Researcher: The target is Prostate and testis expressed 1, from bats (Chiroptera).

Target sequence: MDRSLLRGLPVLFCCFRVLSGSFLDREYADSVQCTMCHIKFPGQKCTKGRGICFATTEEACTVGTIVKSDGTPWLTFMGCLKNCANVNNIKWSIYFVNFQCCRSHHFCNEQI

Starting nanobody, numbered sequentially along the chain: EVQLVESGGGLVQAGGSLRLSCVASGITVEDSFLAWYRQPPGNERDWVATIIAEFAFYADSVKGRFTVSRDNAKNTLYLQMNSLEPEDTATYYCWDTFNDIWGQGTLVTVSS

Backbone model:
């Protein structure tokens, strides 16, 4: 059986590579893909830092909003945040910061 | 006039550590939306890390290895870089997003 040889070094090697690839792919399946935007002004597309980040099991997709003291939204950022929690009105200098978090599906923070 | 001055770059072996500093004047780092970017040789600037209020955000390539922080008393932004890899070789910049001001950069070279 020359082809199955084929005794299997070539076949064994190919199967091993396939299994290794599949195993690595399963490890990535636990990650949630998130929209990344470093700066976004109200009513506009992402101005700087548009991309994708992969949230680890300790992270979630987030949308953060910086709000001026008069309540006017100033700018928004999006990304992956460790220990993300929905919080409002975190005081920071003369601003307030709000965070919304999600892990429900890929790019869930795009629509927040 | 806002100025950002980076320092702490240099040549380091793979697996090593460096701490970069960004000393600010004309702004207060506590009240600022600051970020670290890096520019590998021959490439565009890539986002590395951002700090907003009490929260830190990291690019996927540096999570678990880099830590951004600030010292409000010294008006300084820090980037602690551990487990450095040759791919971390770049000029590192701090950026004040509110004023769109960049520092002049500090070169980090990681050799194998």
């Amino acid at each position: 059986m020359d082809r199955s040889l084929l005794r299997g070094l070539p076949v064994l090697f190919c199967c091993f590579r396939v299994l290794s690839g599949s195993f690595l792919d399963r490890e990535y399946a636990d990650s949630v893909q998130c929209t990344m935007c470093h700066i976004k002004f109200p009513g506009q597309k992402c101005t700087k830092g548009r991309g994708i980040c992969f949230a680890t099991t300790e992270e979630a997709c987030t949308v953060g909003t910086i709000v001026k003291s008069d309540g006017t939204p100033w700018l928004t950022f999006m990304g992956c945040l460790k220990n993300c929690a929905n919080v409002n009105n975190i005081k920071w200098s003369i601003y307030f910061v709000n965070f919304q978090c999600c892990r429900s599906h890929h790019f869930c923070n795009e629509q927040i | 006039e806002v100025q950002l001055v980076e320092s702490g770059g240099g040549l380091v072996q793979a697996g090593g550590s460096l701490r970069l500093s960004c000393v600010a004047s004309g702004i207060t780092v506590e009240d600022s939306f600051l970020a670290w970017y890096r520019q590998p040789p021959g490439n565009e600037r890539d986002w590395v890390a951002t700090i907003i209020a009490e929260f830190a955000f990291y690019a996927d390539s540096v999570k678990g290895r880099f830590t951004v922080s600030r010292d409000n008393a010294k008006n300084t932004l820090y980037l602690q870089m551990n487990s450095l890899e040759p791919e971390d070789t770049a000029t590192y910049y701090c950026w004040d997003t509110f004023n769109d001001i960049w520092g002049q950069g500090t070169l980090v070279t990681v050799s194998s």

Modeller: All structures and binding effects here are computed, and experiments would be needed to confirm them.

Researcher: What does Asp31→Tyr + Ser32→Val do in the nanobody's CDR1?

Modeller: Predicted affinity decreases. Asp31 hydrogen-bonds to the target's Ser93, whereas tyrosine only rests against it. Position 32 just grazes target Trp92 either way, and several contacts elsewhere slip. The lost hydrogen bond may contribute. The starting design remains the template, the design on which mutations are made.

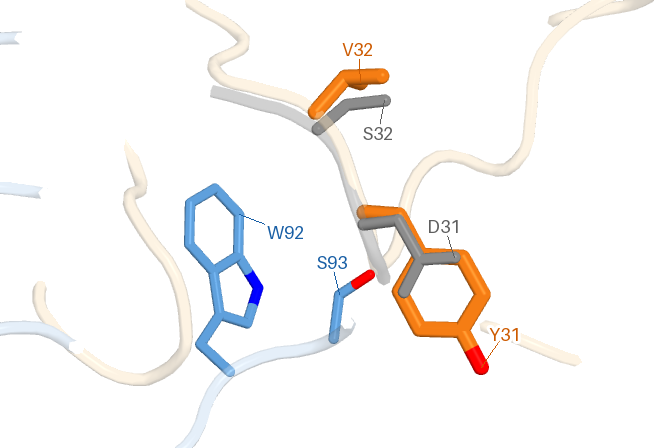
Asp31→Tyr + Ser32→Val beside Trp92 and Ser93, with old side chains in gray, new ones in orange and target residues in blue. Each close-up shows one of several predicted models, with close polar atoms joined by dashes; only those that persist from model to model count as bonds in the text.

Researcher: And Asp31→Leu + Ala53→Leu?

Modeller: This ranks lower, so neither is kept. In CDR2, Leu53 extends alanine's contact with target Trp92 to Ile90 and Val97, a seemingly good hydrophobic match. But Leu31 cannot hydrogen-bond to target Ser93, which may outweigh that gain.

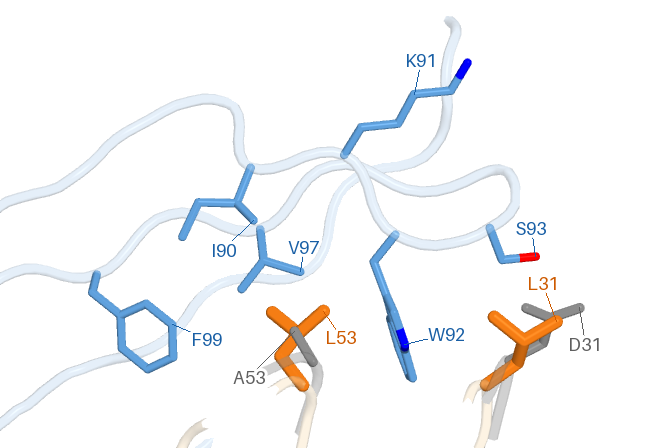
Asp31→Leu + Ala53→Leu near the target's Ile90, Trp92, Ser93 and Val97.

Researcher: What about Phe33→Met + Trp95→Phe, in CDR1 and CDR3?

Modeller: The modelled interaction gets stronger, and this becomes the template. Phe33 lies against the target's His38, Ile66, Leu75 and Phe77, while methionine keeps only His38. Phe95 has no steady contact where tryptophan meets target His38, Ile39 and Lys48. However, the binder's Ile52, Phe55 and Phe57 newly reach target Ile66, Leu81 and Thr62, respectively. Smaller side chains may let CDR2 settle closer, though neither mutation can be credited alone.

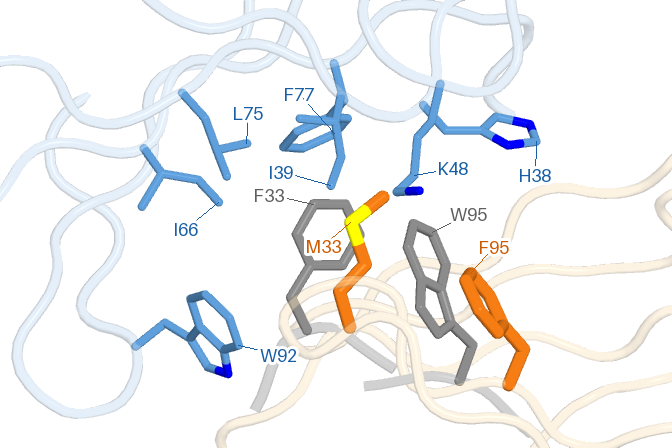
Phe33→Met + Trp95→Phe with the target's His38, Ile39, Lys48, Ile66, Leu75 and Phe77.

Researcher: How does Asp31→Asn + Ala53→Pro compare with that template?

Modeller: It is expected to be a weaker binder and is set aside. Despite its similar shape, uncharged Asn31 loses the hydrogen bond to target Ser93. Pro53 still touches target Trp92, but the binder's Ile52 leaves Ile66 and its Phe57 leaves Thr62 and Cys80. Proline's constrained backbone might be shifting CDR2.

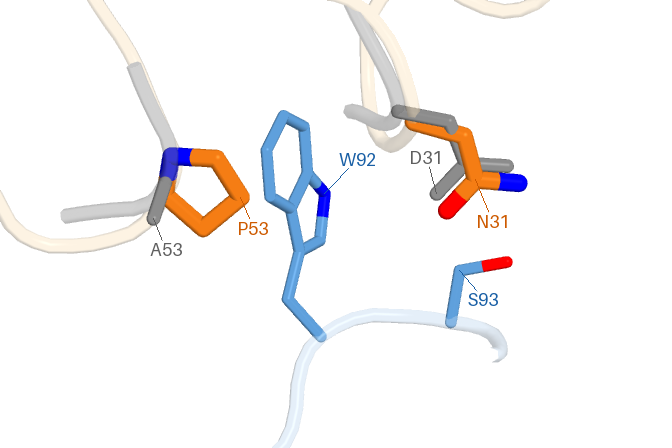
Asp31→Asn + Ala53→Pro next to the target's Trp92 and Ser93.

Researcher: Next is Phe57→Tyr + Asp100→Thr.

Modeller: Predicted binding is greatly reduced, and the template stays. In CDR2, Phe57 sits against the target's Thr62, Phe77, Cys80 and Leu81, while Asp100 in CDR3 forms a salt bridge with target Lys48. The variant cannot be placed reliably, so its contacts are unknown. A hydroxyl in a largely nonpolar site and the loss of a charge pair could both be costly.

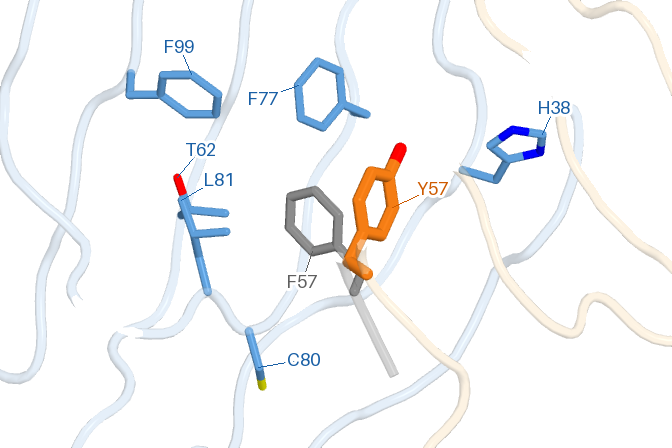
Phe57→Tyr among the target's Thr62, Phe77, Cys80 and Leu81.

Researcher: What happens with Phe55→Tyr + Ala56→Leu, both in CDR2?

Modeller: Predicted affinity increases, and both join the template. Tyr55 keeps the ring's contacts with target Leu81 and Phe99 but gives up Ile90. Leu56, like alanine, only brushes Leu81. The gains lie elsewhere: binder Met33 reaches target Leu75, Tyr37 reaches Lys48, and Phe57 regains Phe99, although other contacts lapse. A small repositioning may be responsible, since the mutated residues' own contacts don't explain it.

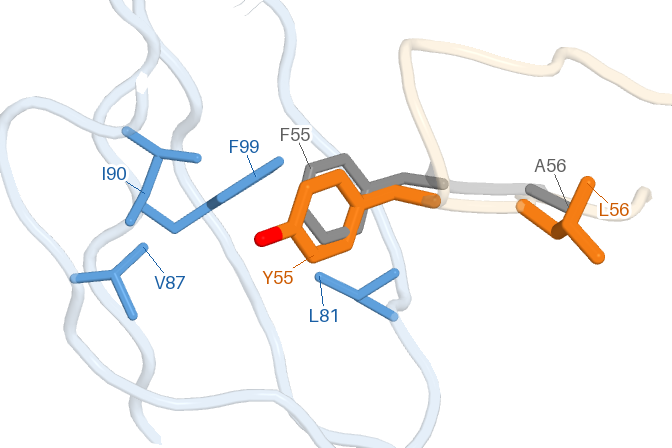
Phe55→Tyr + Ala56→Leu beside the target's Leu81, Ile90 and Phe99.

Researcher: And Asp31→Ile + Thr97→Met?

Modeller: The modelled interaction gets much weaker, so both are dropped. Ile31 touches target Ser93, as aspartate does in this template. In CDR3, Met97 adds target His38 to threonine's contact with Ile39. Yet binder Tyr37, Phe57 and Phe98 lose target Lys48, Phe99 and Ile66, respectively. The longer side chain may gain its contact by displacing others.

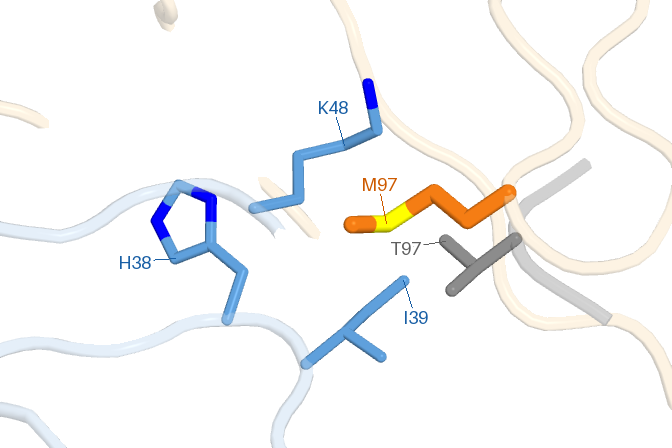
Thr97→Met near the target's His38, Ile39 and Lys48.

Researcher: How does Asp31→Ser + Phe57→Arg fare?

Modeller: It ranks far lower and is not kept. No dependable binding arrangement emerges. Phe57 now spans the target's Thr62, Phe77, Cys80, Leu81 and Phe99, and a charged arginine is probably a poor match for that greasy surface. Losing Asp31 beside target Ser93 could add to the cost.

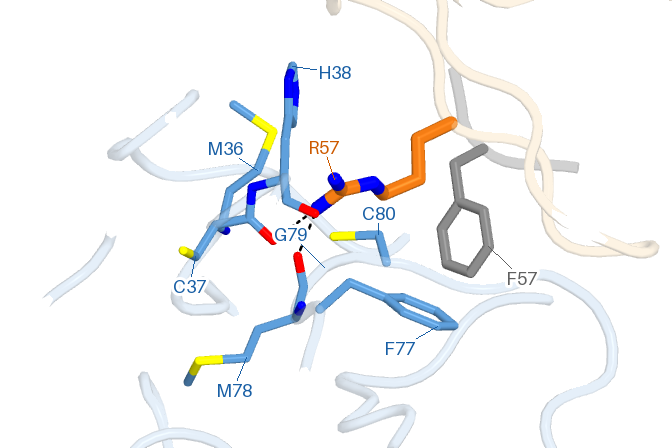
Phe57→Arg with the target's Met36, His38, Phe77, Gly79 and Cys80.

Researcher: What about Ser32→Phe + Phe57→Ile?

Modeller: Predicted affinity decreases sharply, leaving the template as it is. Phe32 only skims target Trp92, like the serine before it. Ile57 retains target Phe77 but loses the rest of the ring's partners. This suggests that being hydrophobic is not enough at 57, where a short, branched chain cannot cover what a flat ring does.

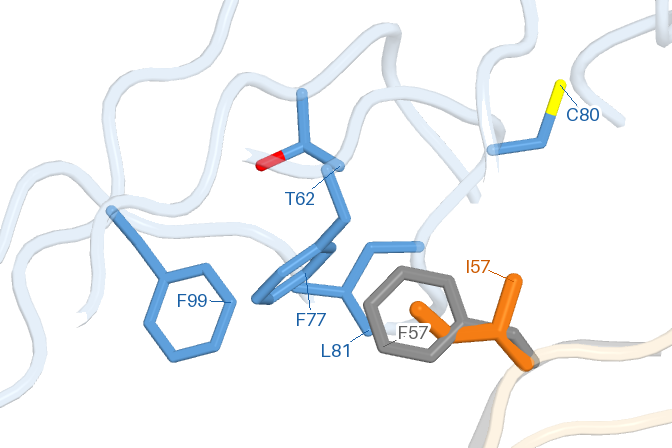
Phe57→Ile facing the target's Thr62, Phe77, Cys80, Leu81 and Phe99.

Researcher: Then Tyr55→Val + Phe57→Asn?

Modeller: This is expected to be a much weaker binder, and it is discarded. Both original rings lean on the target's Leu81 and Phe99. With a small valine and a polar asparagine in their place, the nanobody's position becomes uncertain, plausibly because too little remains to cover that patch.

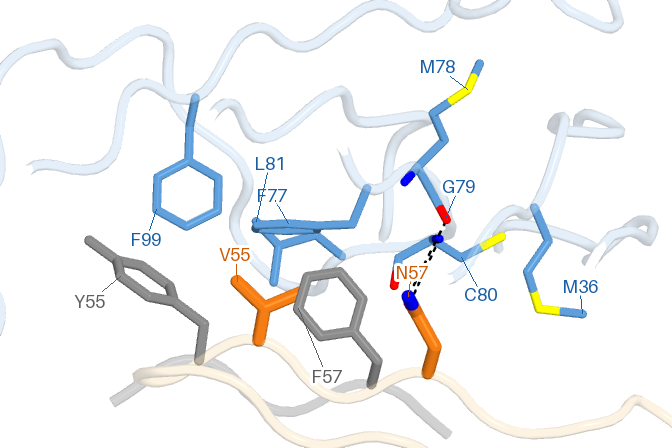
Tyr55→Val + Phe57→Asn near the target's Phe77, Cys80, Leu81 and Phe99.

Researcher: What does Ile52→Val + Tyr55→Phe give?

Modeller: Predicted binding is reduced, so Ile52 and Tyr55 stay. Val52 still meets target Phe77 and Trp92, with less hydrophobic bulk. Phe55 holds target Phe99 but lets go of Leu81. Phenylalanine does reach Leu81 in an earlier template, so the missing hydroxyl need not be the cause.

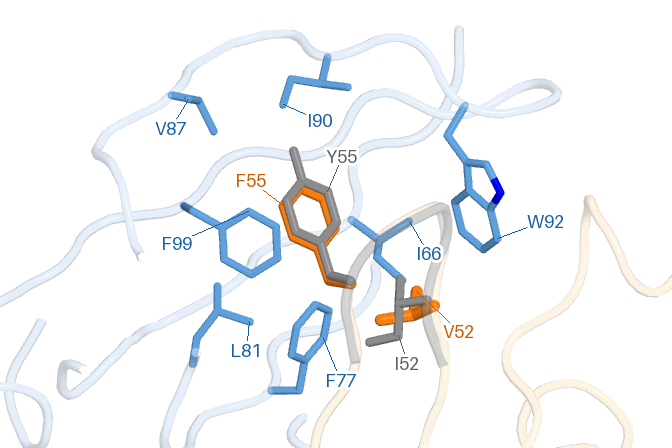
Ile52→Val + Tyr55→Phe with the target's Phe77, Leu81, Trp92 and Phe99.

Researcher: And Glu30→Lys + Leu56→Ile?

Modeller: Predicted binding is essentially unchanged, and the template is retained. Position 30 in CDR1 hydrogen-bonds to target Trp92 through its backbone, which may be why reversing its charge matters little. Ile56 stays at the fringe of target Leu81, just like leucine.

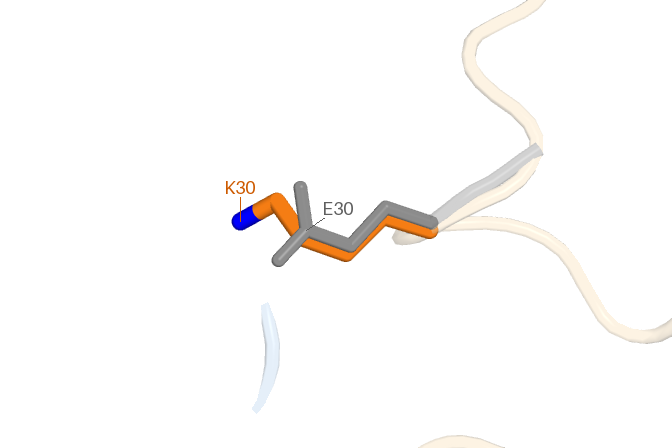
Glu30→Lys, with no target residue close enough to be drawn.

Researcher: How about Tyr55→Arg + Phe57→Trp?

Modeller: The pair ranks far lower and is left behind. There is no trustworthy placement from which to read new contacts. Arginine would bring a charge to target Leu81 and Phe99, and tryptophan may be too bulky for the site that Phe57 fills. Either could be responsible.

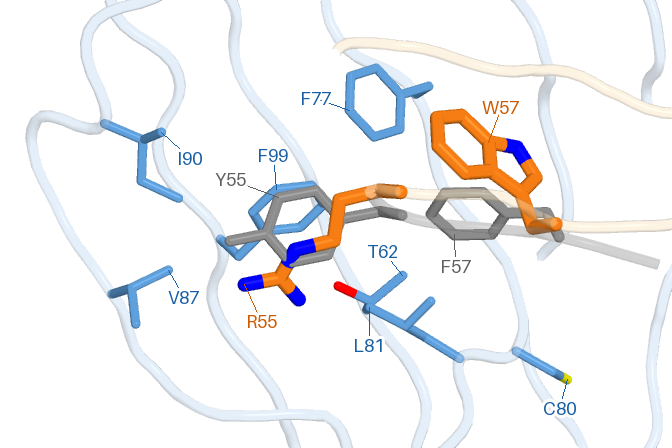
Tyr55→Arg + Phe57→Trp near the target's Thr62, Phe77, Leu81 and Phe99.

Researcher: Next is Asp31→Lys + Tyr55→Leu.

Modeller: Predicted affinity decreases greatly, so neither is adopted. Again the complex is too uncertain to interpret. Lys31 reverses the charge beside target Ser93, and Leu55 removes the ring that meets target Leu81 and Phe99. Phe57 is untouched here, so it is not enough by itself to secure the modelled interface.

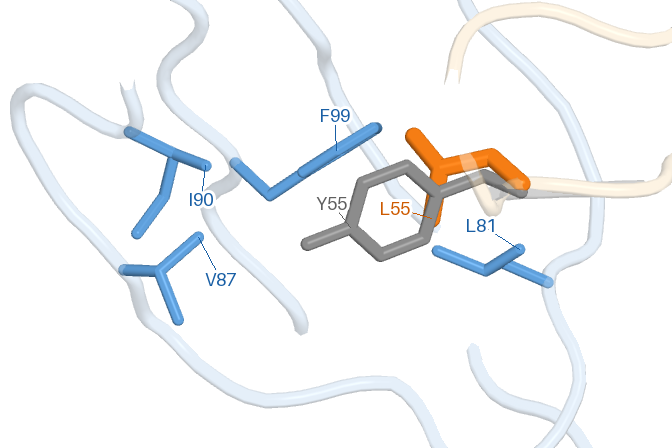
Tyr55→Leu, laid onto the earlier design's pose, beside the target's Leu81, Val87, Ile90 and Phe99.

Researcher: What happens with Glu30→Pro + Ala53→Met?

Modeller: The modelled interaction gets much stronger, making this the new template. Pro30 preserves the backbone hydrogen bond to target Trp92 and may stiffen CDR1. Met53 reaches beyond Trp92 to target Ile90 and Val97. Binder Met33, Tyr37 and Trp47 also gain target Phe77, His38 and Gly49, respectively, though Phe57 loses Phe99. Leucine at 53 makes the same contacts in a lower-ranking design that lacks Asp31, so filling this patch is no guarantee. Methionine's flexibility, the proline or both may matter.

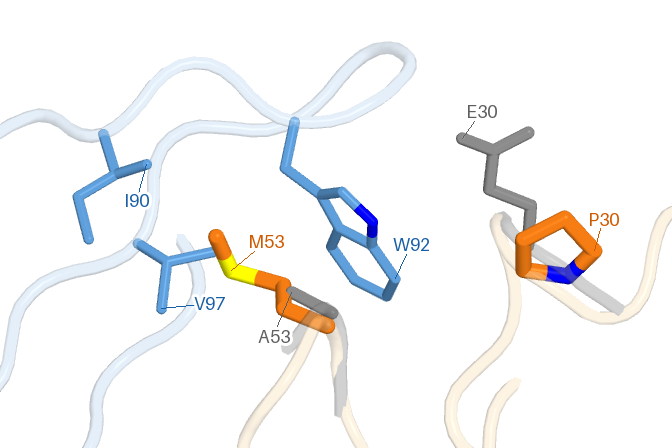
Glu30→Pro + Ala53→Met with the target's Ile90, Trp92 and Val97.

Researcher: And Thr50→Leu + Phe98→Tyr?

Modeller: Predicted binding is severely reduced, and the template stands. Thr50 in CDR2 lies against target His38, while Phe98 in CDR3 nestles among target Ile66, Trp92 and Tyr95. The variant has no well-defined position on the target. Leucine may crowd the histidine, or the added hydroxyl may find no partner in the hydrophobic cluster.

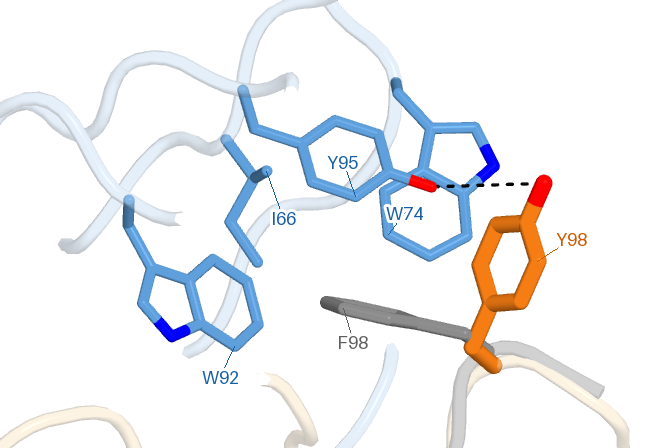
Phe98→Tyr among the target's Ile66, Trp74, Trp92 and Tyr95.

Researcher: What about Pro30→Phe + Thr97→Ser?

Modeller: It is expected to be a weaker binder, so neither carries forward. Phe30 keeps the backbone hydrogen bond and also leans on target Trp92. Ser97, like threonine, hydrogen-bonds to target His38 and touches Ile39. The losses are more distant: binder Trp47 leaves target Gly49, and Phe57 leaves Gly79 and Cys80. Giving up proline's rigidity or threonine's methyl group may loosen the fit.

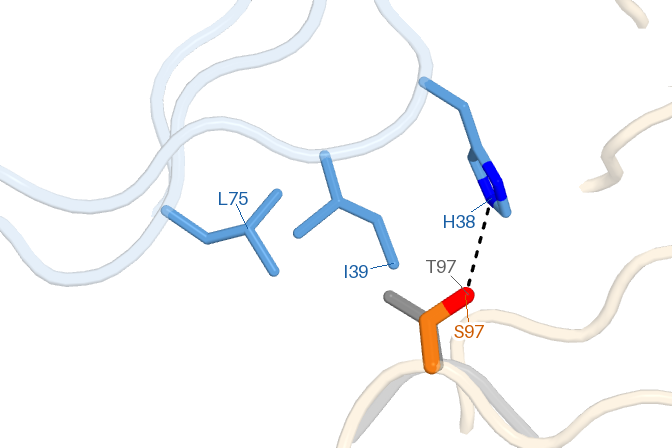
Thr97→Ser beside the target's His38, Ile39 and Leu75.

Researcher: How does Asp31→Tyr + Phe57→Ser turn out?

Modeller: It ranks far lower, and the template is kept. Tyr31 adds target Trp92 to the contact with Ser93. Ser57 hydrogen-bonds to the backbone of target Cys80 but abandons the ring's broad contact with Thr62, Phe77, Gly79, Cys80 and Leu81. That polar bond probably cannot repay the lost hydrophobic burial.

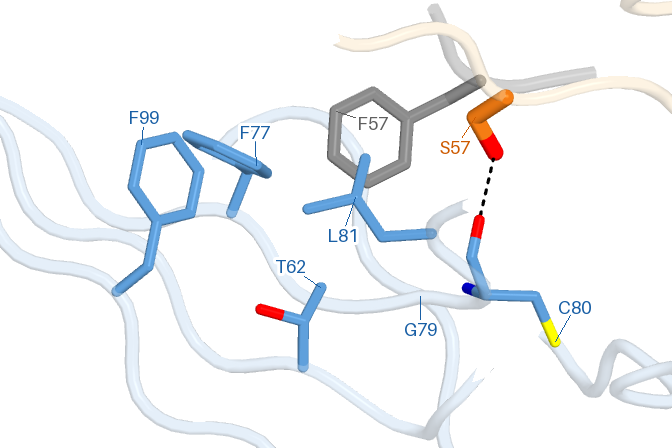
Phe57→Ser facing the target's Thr62, Phe77, Gly79, Cys80 and Leu81.

Researcher: Which design is best overall?

Modeller: The one carrying Glu30→Pro + Phe33→Met + Ala53→Met + Phe55→Tyr + Ala56→Leu + Trp95→Phe. It ranks far higher than the start, and its interface is predicted with confidence.

Its sequence is: EVQLVESGGGLVQAGGSLRLSCVASGITVPDSMLAWYRQPPGNERDWVATIIMEYLFYADSVKGRFTVSRDNAKNTLYLQMNSLEPEDTATYYCFDTFNDIWGQGTLVTVSS

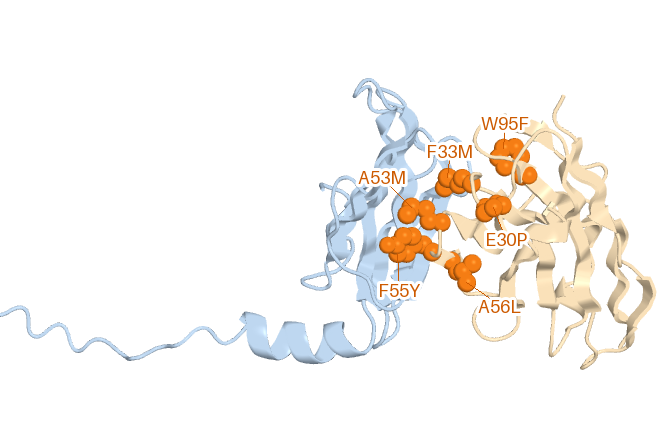
The whole final complex, with the target in pale blue, the binder in pale orange and the side chains that differ from the start as orange spheres.

Researcher: What does this target want from a binder?

Modeller: The predictions favor broad hydrophobic coverage of its strands, led by CDR2. That means phenylalanine at binder position 57 against target Thr62, Phe77 and Leu81, and an aromatic ring at 55, preferably tyrosine, against Leu81 and Phe99. Around target Trp92 they favor Ile52, Met53 and Phe98, with Pro30 supplying a backbone hydrogen bond and Asp31 beside target Ser93.

Flexible Met33 covers target Leu75 and Phe77, and Phe95 settles against target His38, Ile39 and Lys48 in the final model. Polar contacts complete the interface: binder Tyr37 and Thr97 hydrogen-bond to target His38, Asp60 bonds to the backbone of Phe54, and Asp100 and Lys63 pair with target Lys48 and Glu59.

Every variant that replaces Phe57 or Asp31, or removes the ring at 55, ranks lower. Because the mutations come in pairs, these preferences are inferences. With that caution, the predictions favor avoiding charged or small residues at 55 and 57, extra bulk or hydroxyls at 57 and 98, and larger side chains at 50 and 97 beside target His38.